The target is a thioredoxin family protein from Gammaproteobacteria.

Target sequence: MSACNTGIDPALPVLEVRLVGRGEDAMRMEKRLSCAGRALGVNIKIDWKMERQDAPRVYVDDKLVIDRLLETTEIERMLKPWLGAARMSKSG

Starting minibinder: NKKEIREITEDEYEQMFYREMRDWLWENFPDAPDDPWLEYLRKNRKKIEREFRRWLRRRGIRRRLN

The two are predicted to dock like this:
């Protein structure tokens, strides 16, 4: 797939992640996270903490899951075990 | 003119501006791949920052510059 569709689908559960980092690699990671969510069938909700880091870091439920910039398909693989943390939208 | 002037640090300014740049990208190019996304940002950075500084001025926020 050469382009990603990052639109929110309200029928899908939400996986909340925290992205820690600043700069272009962090912006790439934010975009790639959103694309990975669409491929995994979840809406990714990103809480972005713009702290200086040597690489962008992604946490799920306060646990470090990704510690460097990855390609979207690698992000999918790393997040797949965490899909059980995804929740249906609680408020509307 | 009774509004307080709030000063923010250079780091706070940078964080606020990065949020503004992110919001601009999502609003205008939500489906673009990440490399073109950053190119659009670079090409429009001055415009985005000019509008962001105007927003800050309207709210009485100044950047501490030394």
């Amino acid at each position: 797939m050469s382009a990603c569709n990052t639109g929110i689908d309200p029928a899908l559960p939400v996986l909340e992640v925290r992205l820690v980092g600043r700069g272009e690699d962090a912006m790439r990671m934010e975009k790639r996270l959103s694309c990975a969510g669409r491929a995994l069938g979840v809406n990714i909700k990103i809480d972005w903490k713009m702290e200086r880091q040597d690489a962008p870091r992604v946490y799920v439920d306060d646990k470090l899951v990704i510690d460097r910039l990855l390609e979207t398909t690698e992000i999918e693989r790393m997040l797949k075990p965490w899909l059980g943390a995804a929740r249906m939208s609680k408020s509307g | 003119n009774k509004k307080e002037i709030r000063e923010i640090t250079e780091d706070e300014y940078e964080q606020m501006f990065y949020r503004e740049m992110r919001d601009w990208l999502w609003e205008n190019f939500p489906d673009a791949p990440d490399d073109p996304w950053l190119e659009y940002l670079r090409k429009n950075r001055k415009k985005i920052e000019r509008e962001f500084r105007r927003w800050l001025r309207r709210r009485g926020i100044r950047r501490r510059l030394n």

All structures and binding outcomes below are predictions drawn from modelled interfaces, and none has been measured.

Trial 1 makes the mutation P33S in a loop of the binder, with no appreciable change in predicted binding. The model cannot place the starting design on the target with any confidence, and the same holds after serine replaces proline. There are therefore no reliable contacts to compare, and the starting sequence remains the working design.

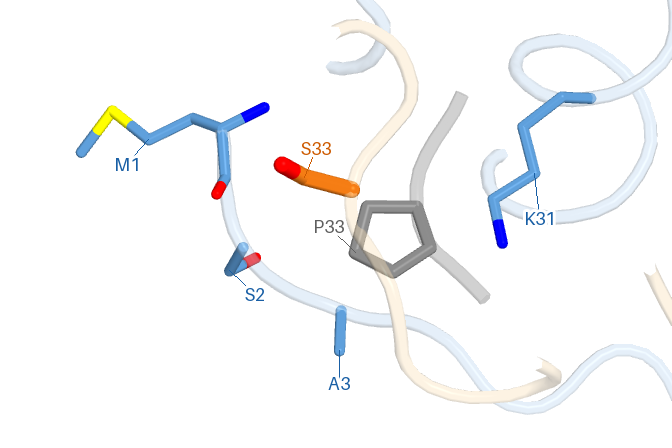
P33S near target M1, S2, A3 and K31, with the old side chain in gray, the new one in orange and target residues in blue. In every panel, a dashed line is a polar contact in that particular model; only those that persist from model to model count as bonds in the text.

Trial 2 introduces L38I in the binder's second helix, and the modelled interface improves. The leucine version has no dependable position on the target, whereas the isoleucine version docks with I38 against target helix residues E24 and R28. Although both are charged at the tip, the carbon stems of their side chains can support a hydrophobic neighbour. Isoleucine is the same size as leucine but branches closer to the backbone, so the gain probably reflects shape. L38I enters the working design.

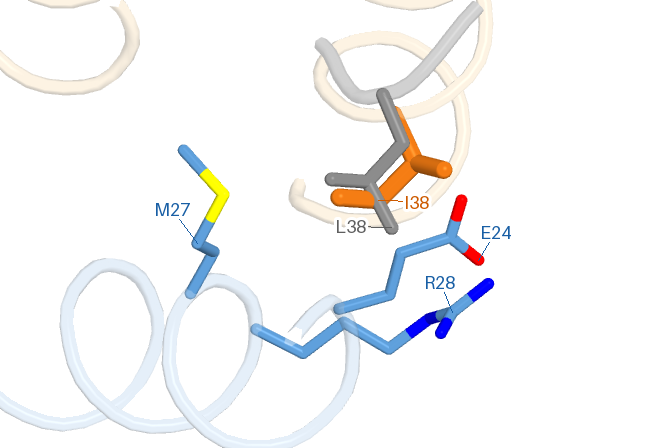
L38I beside target E24, M27 and R28.

Trial 3 repeats P33S, now in the presence of I38, and is predicted to leave binding about the same. Binder P33 rests against M1 and A3 at the target's N-terminus, while serine gives up those contacts and only grazes target K31. Next door, binder D34 gains a salt bridge to target R28. These changes may offset each other, or the contact with the chain end may be worth little. The mutation is not kept.

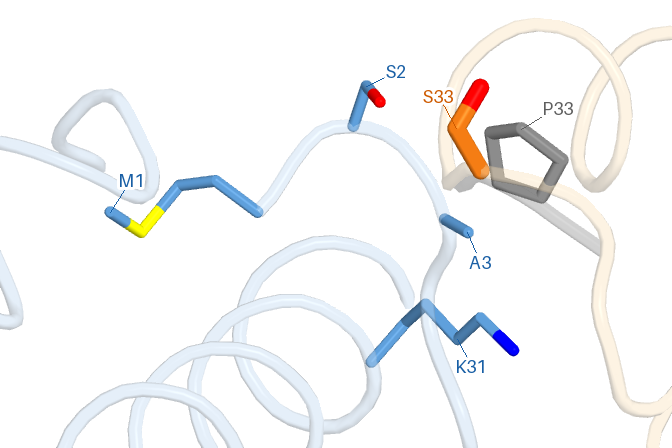
P33S with target K31 and the N-terminal residues M1, S2 and A3.

In trial 4, W37Q in the second helix yields neither a predicted gain nor a loss. The tryptophan lies against target K31, a common arrangement in which a flat ring covers a lysine's carbon chain. Glutamine hardly reaches that residue, and binder D34 also loses its packing there. The contacts do not explain why this costs so little. The working design retains W37.

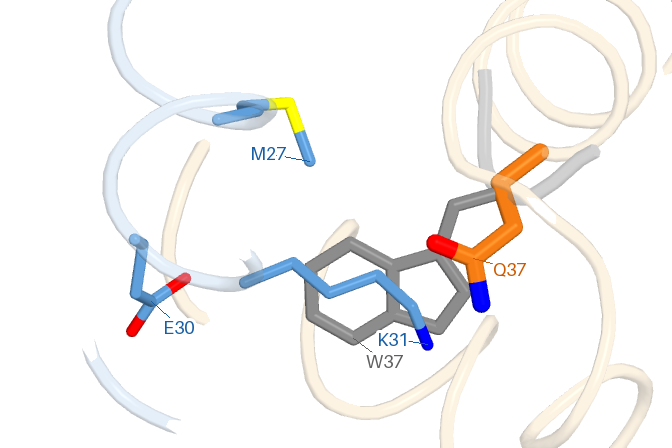
W37Q next to target M27, E30 and K31.

Trial 5 tests Y18F in the first helix, and the result is a better predicted binder. Tyrosine sits against target R22, G23, M27 and M50. Phenylalanine keeps those neighbours and adds target W48, although binder R19 loses its hydrogen bond to the W48 backbone. The two rings differ only by a hydroxyl group, and a plausible reading is that this largely nonpolar patch prefers a ring without a polar tip to bury. Y18F joins I38 in the working design.

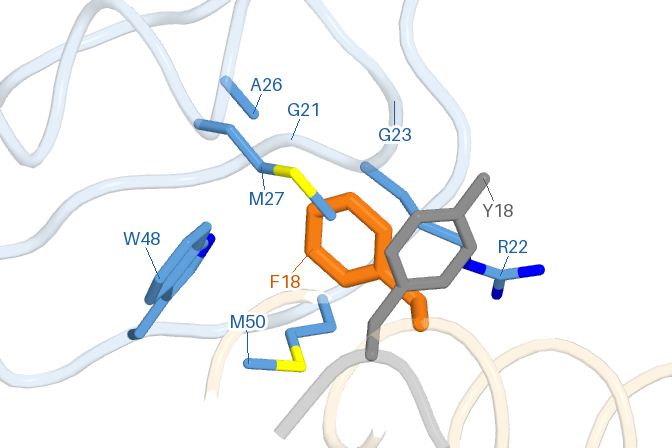
Y18F among target residues including R22, G23, M27, W48 and M50.

With P36V, in trial 6, the modelled interface is essentially as good as before. Position 36 lies early in the binder's second helix, and neither proline nor valine makes a lasting contact with the target. The effects are indirect: binder D34 picks up a salt bridge to target R28, while binder M21 and L41 come away from target M27. With no net benefit, the proline stays.

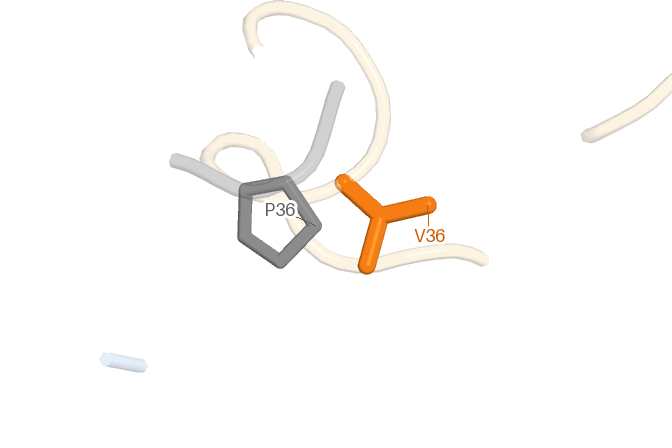
P36V, with no target residue close enough to be drawn.

Trial 7 makes D34A at the start of the second helix and is predicted to weaken binding. The aspartate nestles among target R28, K31 and R32, a strongly positive cluster, and forms a salt bridge with R32. Alanine still touches R28 and K31 but has no charge to offer. Binder D35 takes over the bridge to R32, and binder Q15 loses contact with target M50. In this setting, the substitute bridge apparently does not make up for what is lost, and the working design keeps D34.

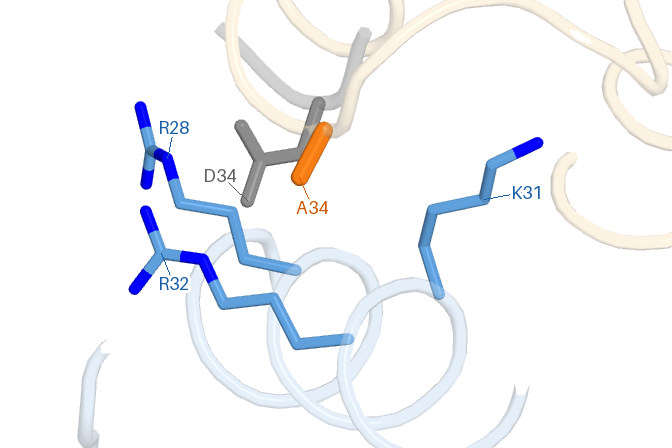
D34A facing target R28, K31 and R32.

Trial 8 combines D11Q, Q15F and D34P, for a large predicted loss. In the working design, binder D11 forms a salt bridge with target R22, Q15 leans on target M50, and D34 pairs with target R32. The variant can no longer be docked with confidence. It removes negative charge from both helices, puts a bulky ring at position 15 and constrains the backbone at position 34. Any of these could be responsible, and none is carried forward.

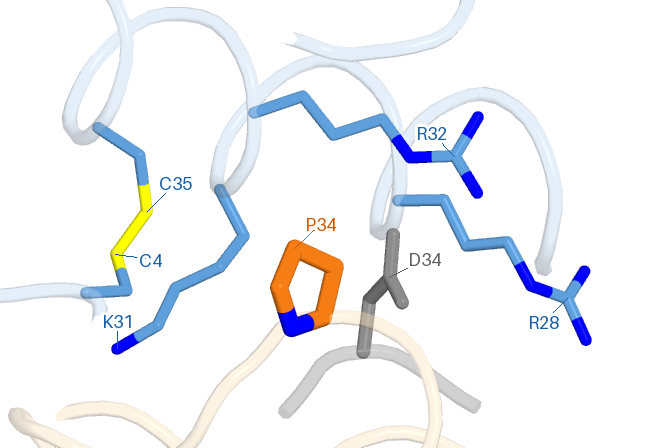
D34P with target C4, R28, K31, R32 and C35.

In trial 9, the loop mutation P30R is predicted to destabilize the complex severely. The backbone of binder residue 30 hydrogen-bonds to target K31 both before and after, so the contacts do not account for the drop. Proline may help hold the loop in shape, and arginine may be unwelcome so near the target's positive cluster, but both ideas are conjecture. P30 is retained.

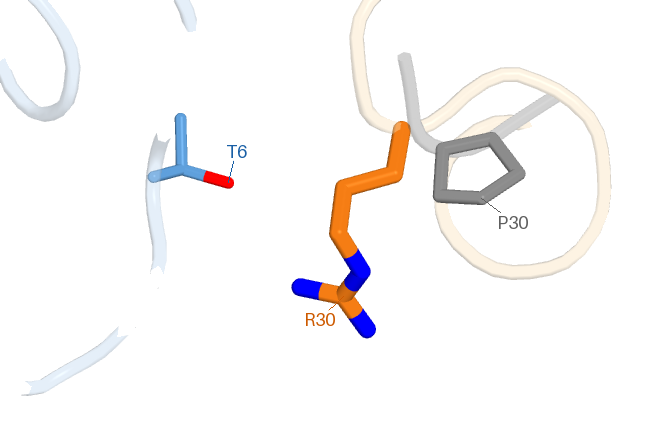
P30R near target T6.

Trial 10 brings together D11Y, L41M and R42K, and the modelled interface deteriorates sharply. Beforehand, binder D11 pairs with target R22, L41 touches target M27, and R42 bridges to target E24 while sitting close to the like-charged target R28. Afterwards, no reliable docked arrangement remains. Tyrosine cannot supply the charge of aspartate, making position 11 a reasonable suspect, but the milder substitutions could also disturb the second helix's fit. The working design is unchanged.

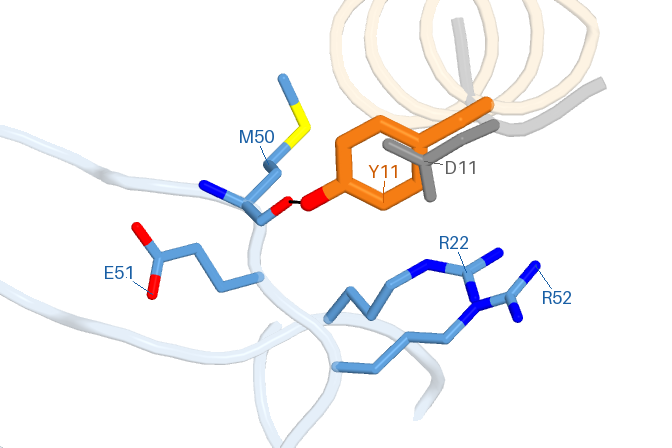
D11Y beside target R22, M50, E51 and R52.

Trial 11 tries I38K, which gives a far poorer predicted binder. In the working design, the isoleucine fits against target E24, M27 and R28, and with lysine the model finds no convincing placement. Lysine could in principle pair with E24, but it also brings positive charge toward R28 and replaces a compact hydrophobic group with a long, flexible one. Together with the earlier leucine comparison, this suggests that the site is selective for both shape and nonpolar character. I38 stays.

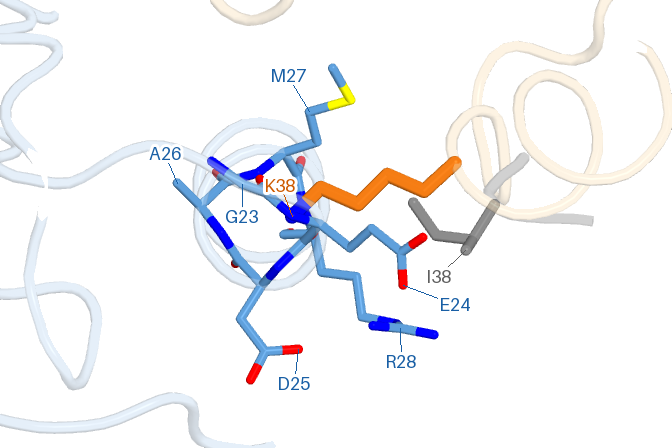
I38K, with the variant laid onto the earlier design's pose, near target residues including E24, M27 and R28.

Trial 12 applies D34V, I38L and R42E, and is predicted to weaken binding greatly. The variant has no trustworthy pose. Valine removes the charge that binder D34 offers target R32, and leucine undoes the earlier gain against target E24 and R28. Glutamate at position 42 might suit target R28, but it would repel target E24, the arginine's former partner. Each mutation has a plausible cost, and the trial cannot separate them. All three are discarded.

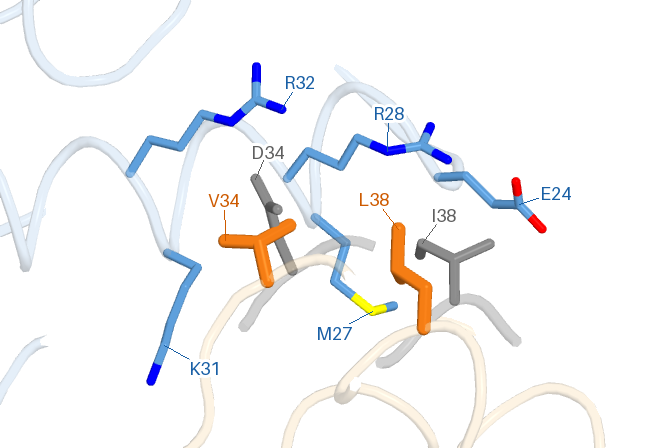
D34V and I38L along target E24, M27, R28, K31 and R32.

For trial 13 the mutation is D34F, and the predicted loss is large. The aspartate's packing against target R28, K31 and R32 and its bridge to R32 give way to a complex that cannot be modelled confidently. Alanine also removes the charge yet costs less, so the bulk of phenylalanine probably adds a problem of its own. The working design again keeps D34.

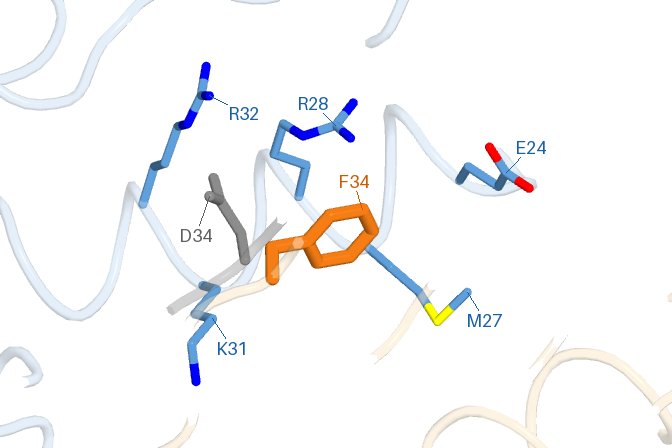
D34F with target E24, M27, R28, K31 and R32.

Trial 14 makes D11M, P30V and D31E, which together are predicted to destabilize the complex substantially. Originally, binder D11 bridges to target R22, the P30 backbone bonds to target K31, and D31 brushes target A3 and K31. The variant's position on the target is too uncertain to assign new contacts. Replacing P30 has already proved costly by itself, and every variant lacking D11 has fared badly, though always alongside other mutations. The blame cannot be divided, and the set is dropped.

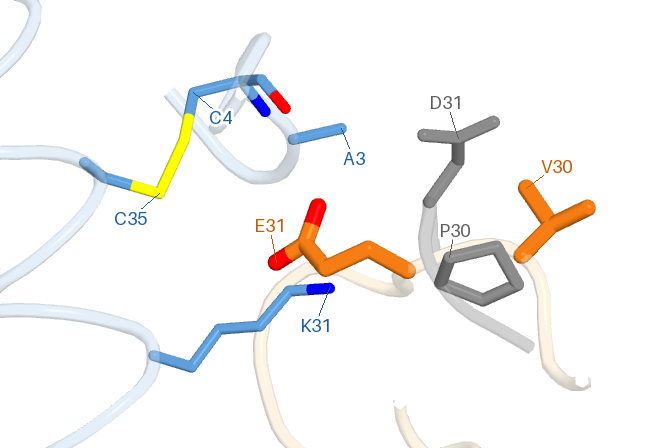
D31E and P30V, with the variant laid onto the earlier design's pose, near target A3, C4, K31 and C35.

Trial 15 combines F18W, P33S and D34A, producing a large predicted gain. Like phenylalanine, the tryptophan covers target R22, G23, M27 and M50, but it trades contact with W48 for E24. S33 leaves target S2 and A3 and lightly touches K31, while A34 fits against target R28, K31 and R32 without a salt bridge. Elsewhere, binder L25 replaces M21 and L41 against target M27, binder W26 reaches target S34, and the backbones of binder D31 and target C4 form a hydrogen bond.

In earlier designs, P33S alone was neutral and D34A alone was harmful. The larger ring may supply the benefit, or a more flexible loop followed by a small residue may let the binder settle differently. F18W is never tested alone, so the credit belongs to the combination, which becomes the working design.

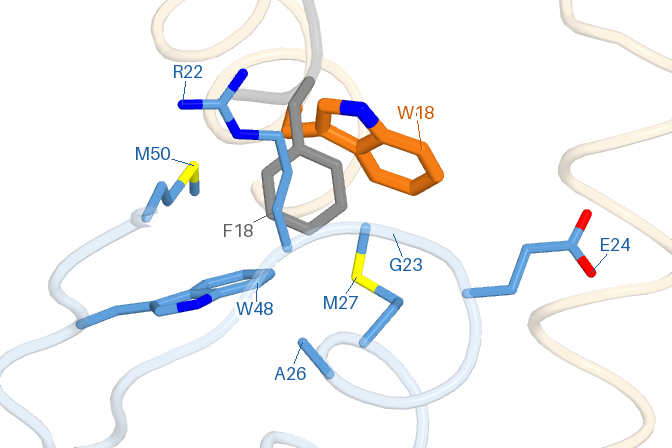
F18W among target residues including R22, G23, E24, M27, W48 and M50.

Trial 16 introduces L25V, W37Q and I48L, and the variant is a much poorer predicted binder. V25 still touches target M27, but Q37 loses the tryptophan's hold on target M27 and K31. Binder position 48 has no persistent target contact with either side chain. Binder R22 also leaves target M27, A34 leaves target R28, and the backbone bond from binder D31 to target C4 disappears.

New contacts from binder F29 to target K31, E39 to target R28 and L41 to target M27 evidently do not compensate. Thinner coverage of M27 is a possible cause, but W37Q was neutral in an earlier design, and no single mutation can be blamed here. None is adopted.

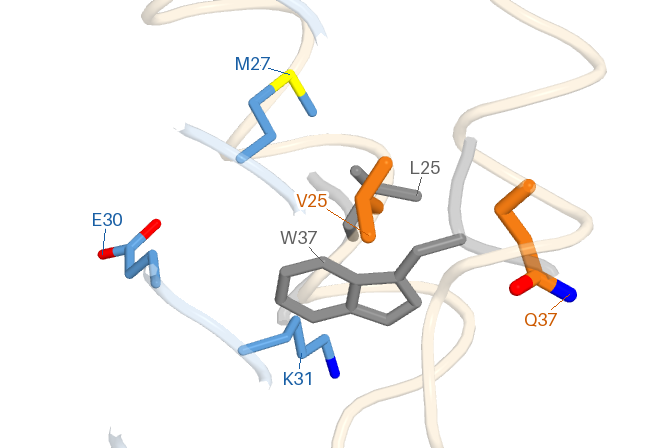
L25V and W37Q around target M27, E30 and K31.

The best design overall is the one from trial 15, which differs from the start by Y18W, P33S, D34A and L38I. It is a far better predicted binder than the starting sequence, and its interface is modelled with confidence.

Final sequence: NKKEIREITEDEYEQMFWREMRDWLWENFPDASADPWIEYLRKNRKKIEREFRRWLRRRGIRRRLN

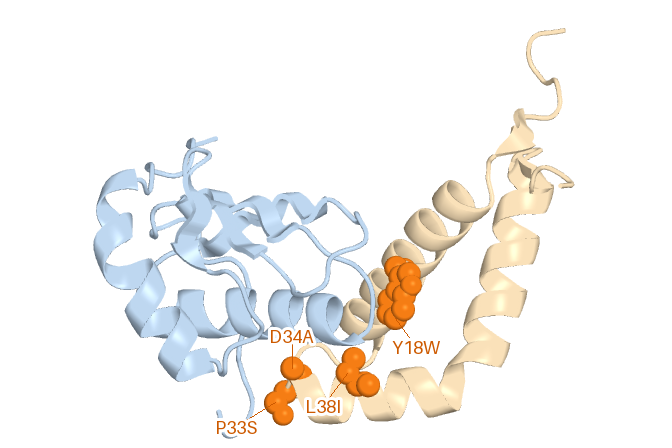
The whole final complex, with the target in pale blue, the binder in pale orange and the side chains that differ from the start as orange spheres.

For this target, the predictions favor a binder that surrounds target M27 with nonpolar side chains, supplied here by W18, L25, W37 and I38. The clearest single-mutation evidence supports isoleucine over leucine or lysine at position 38, and phenylalanine over tyrosine at position 18, where tryptophan features in the best combination. Binder W26 extends the interface across target T6, E30, K31 and S34.

Around this core, the modelled complex matches charges. Binder D11 and E14 pair with target R22 and R52, and binder D35 pairs with target R28 and R32. Binder R22 and R42 meet target E30 and E24, respectively. Backbone hydrogen bonds also contribute, linking binder R19 to the main chain of target W48 and the binder's loop to target C4 and K31.

The predictions favor keeping proline at position 30 and a small residue at position 34: aspartate, or alanine when accompanied by W18 and S33. They argue against arginine at 30, a bulky ring at 34 and lysine at 38. More tentatively, since the evidence comes from combined mutations, they discourage removing the negative charge at position 11 or trimming L25 and W37 together.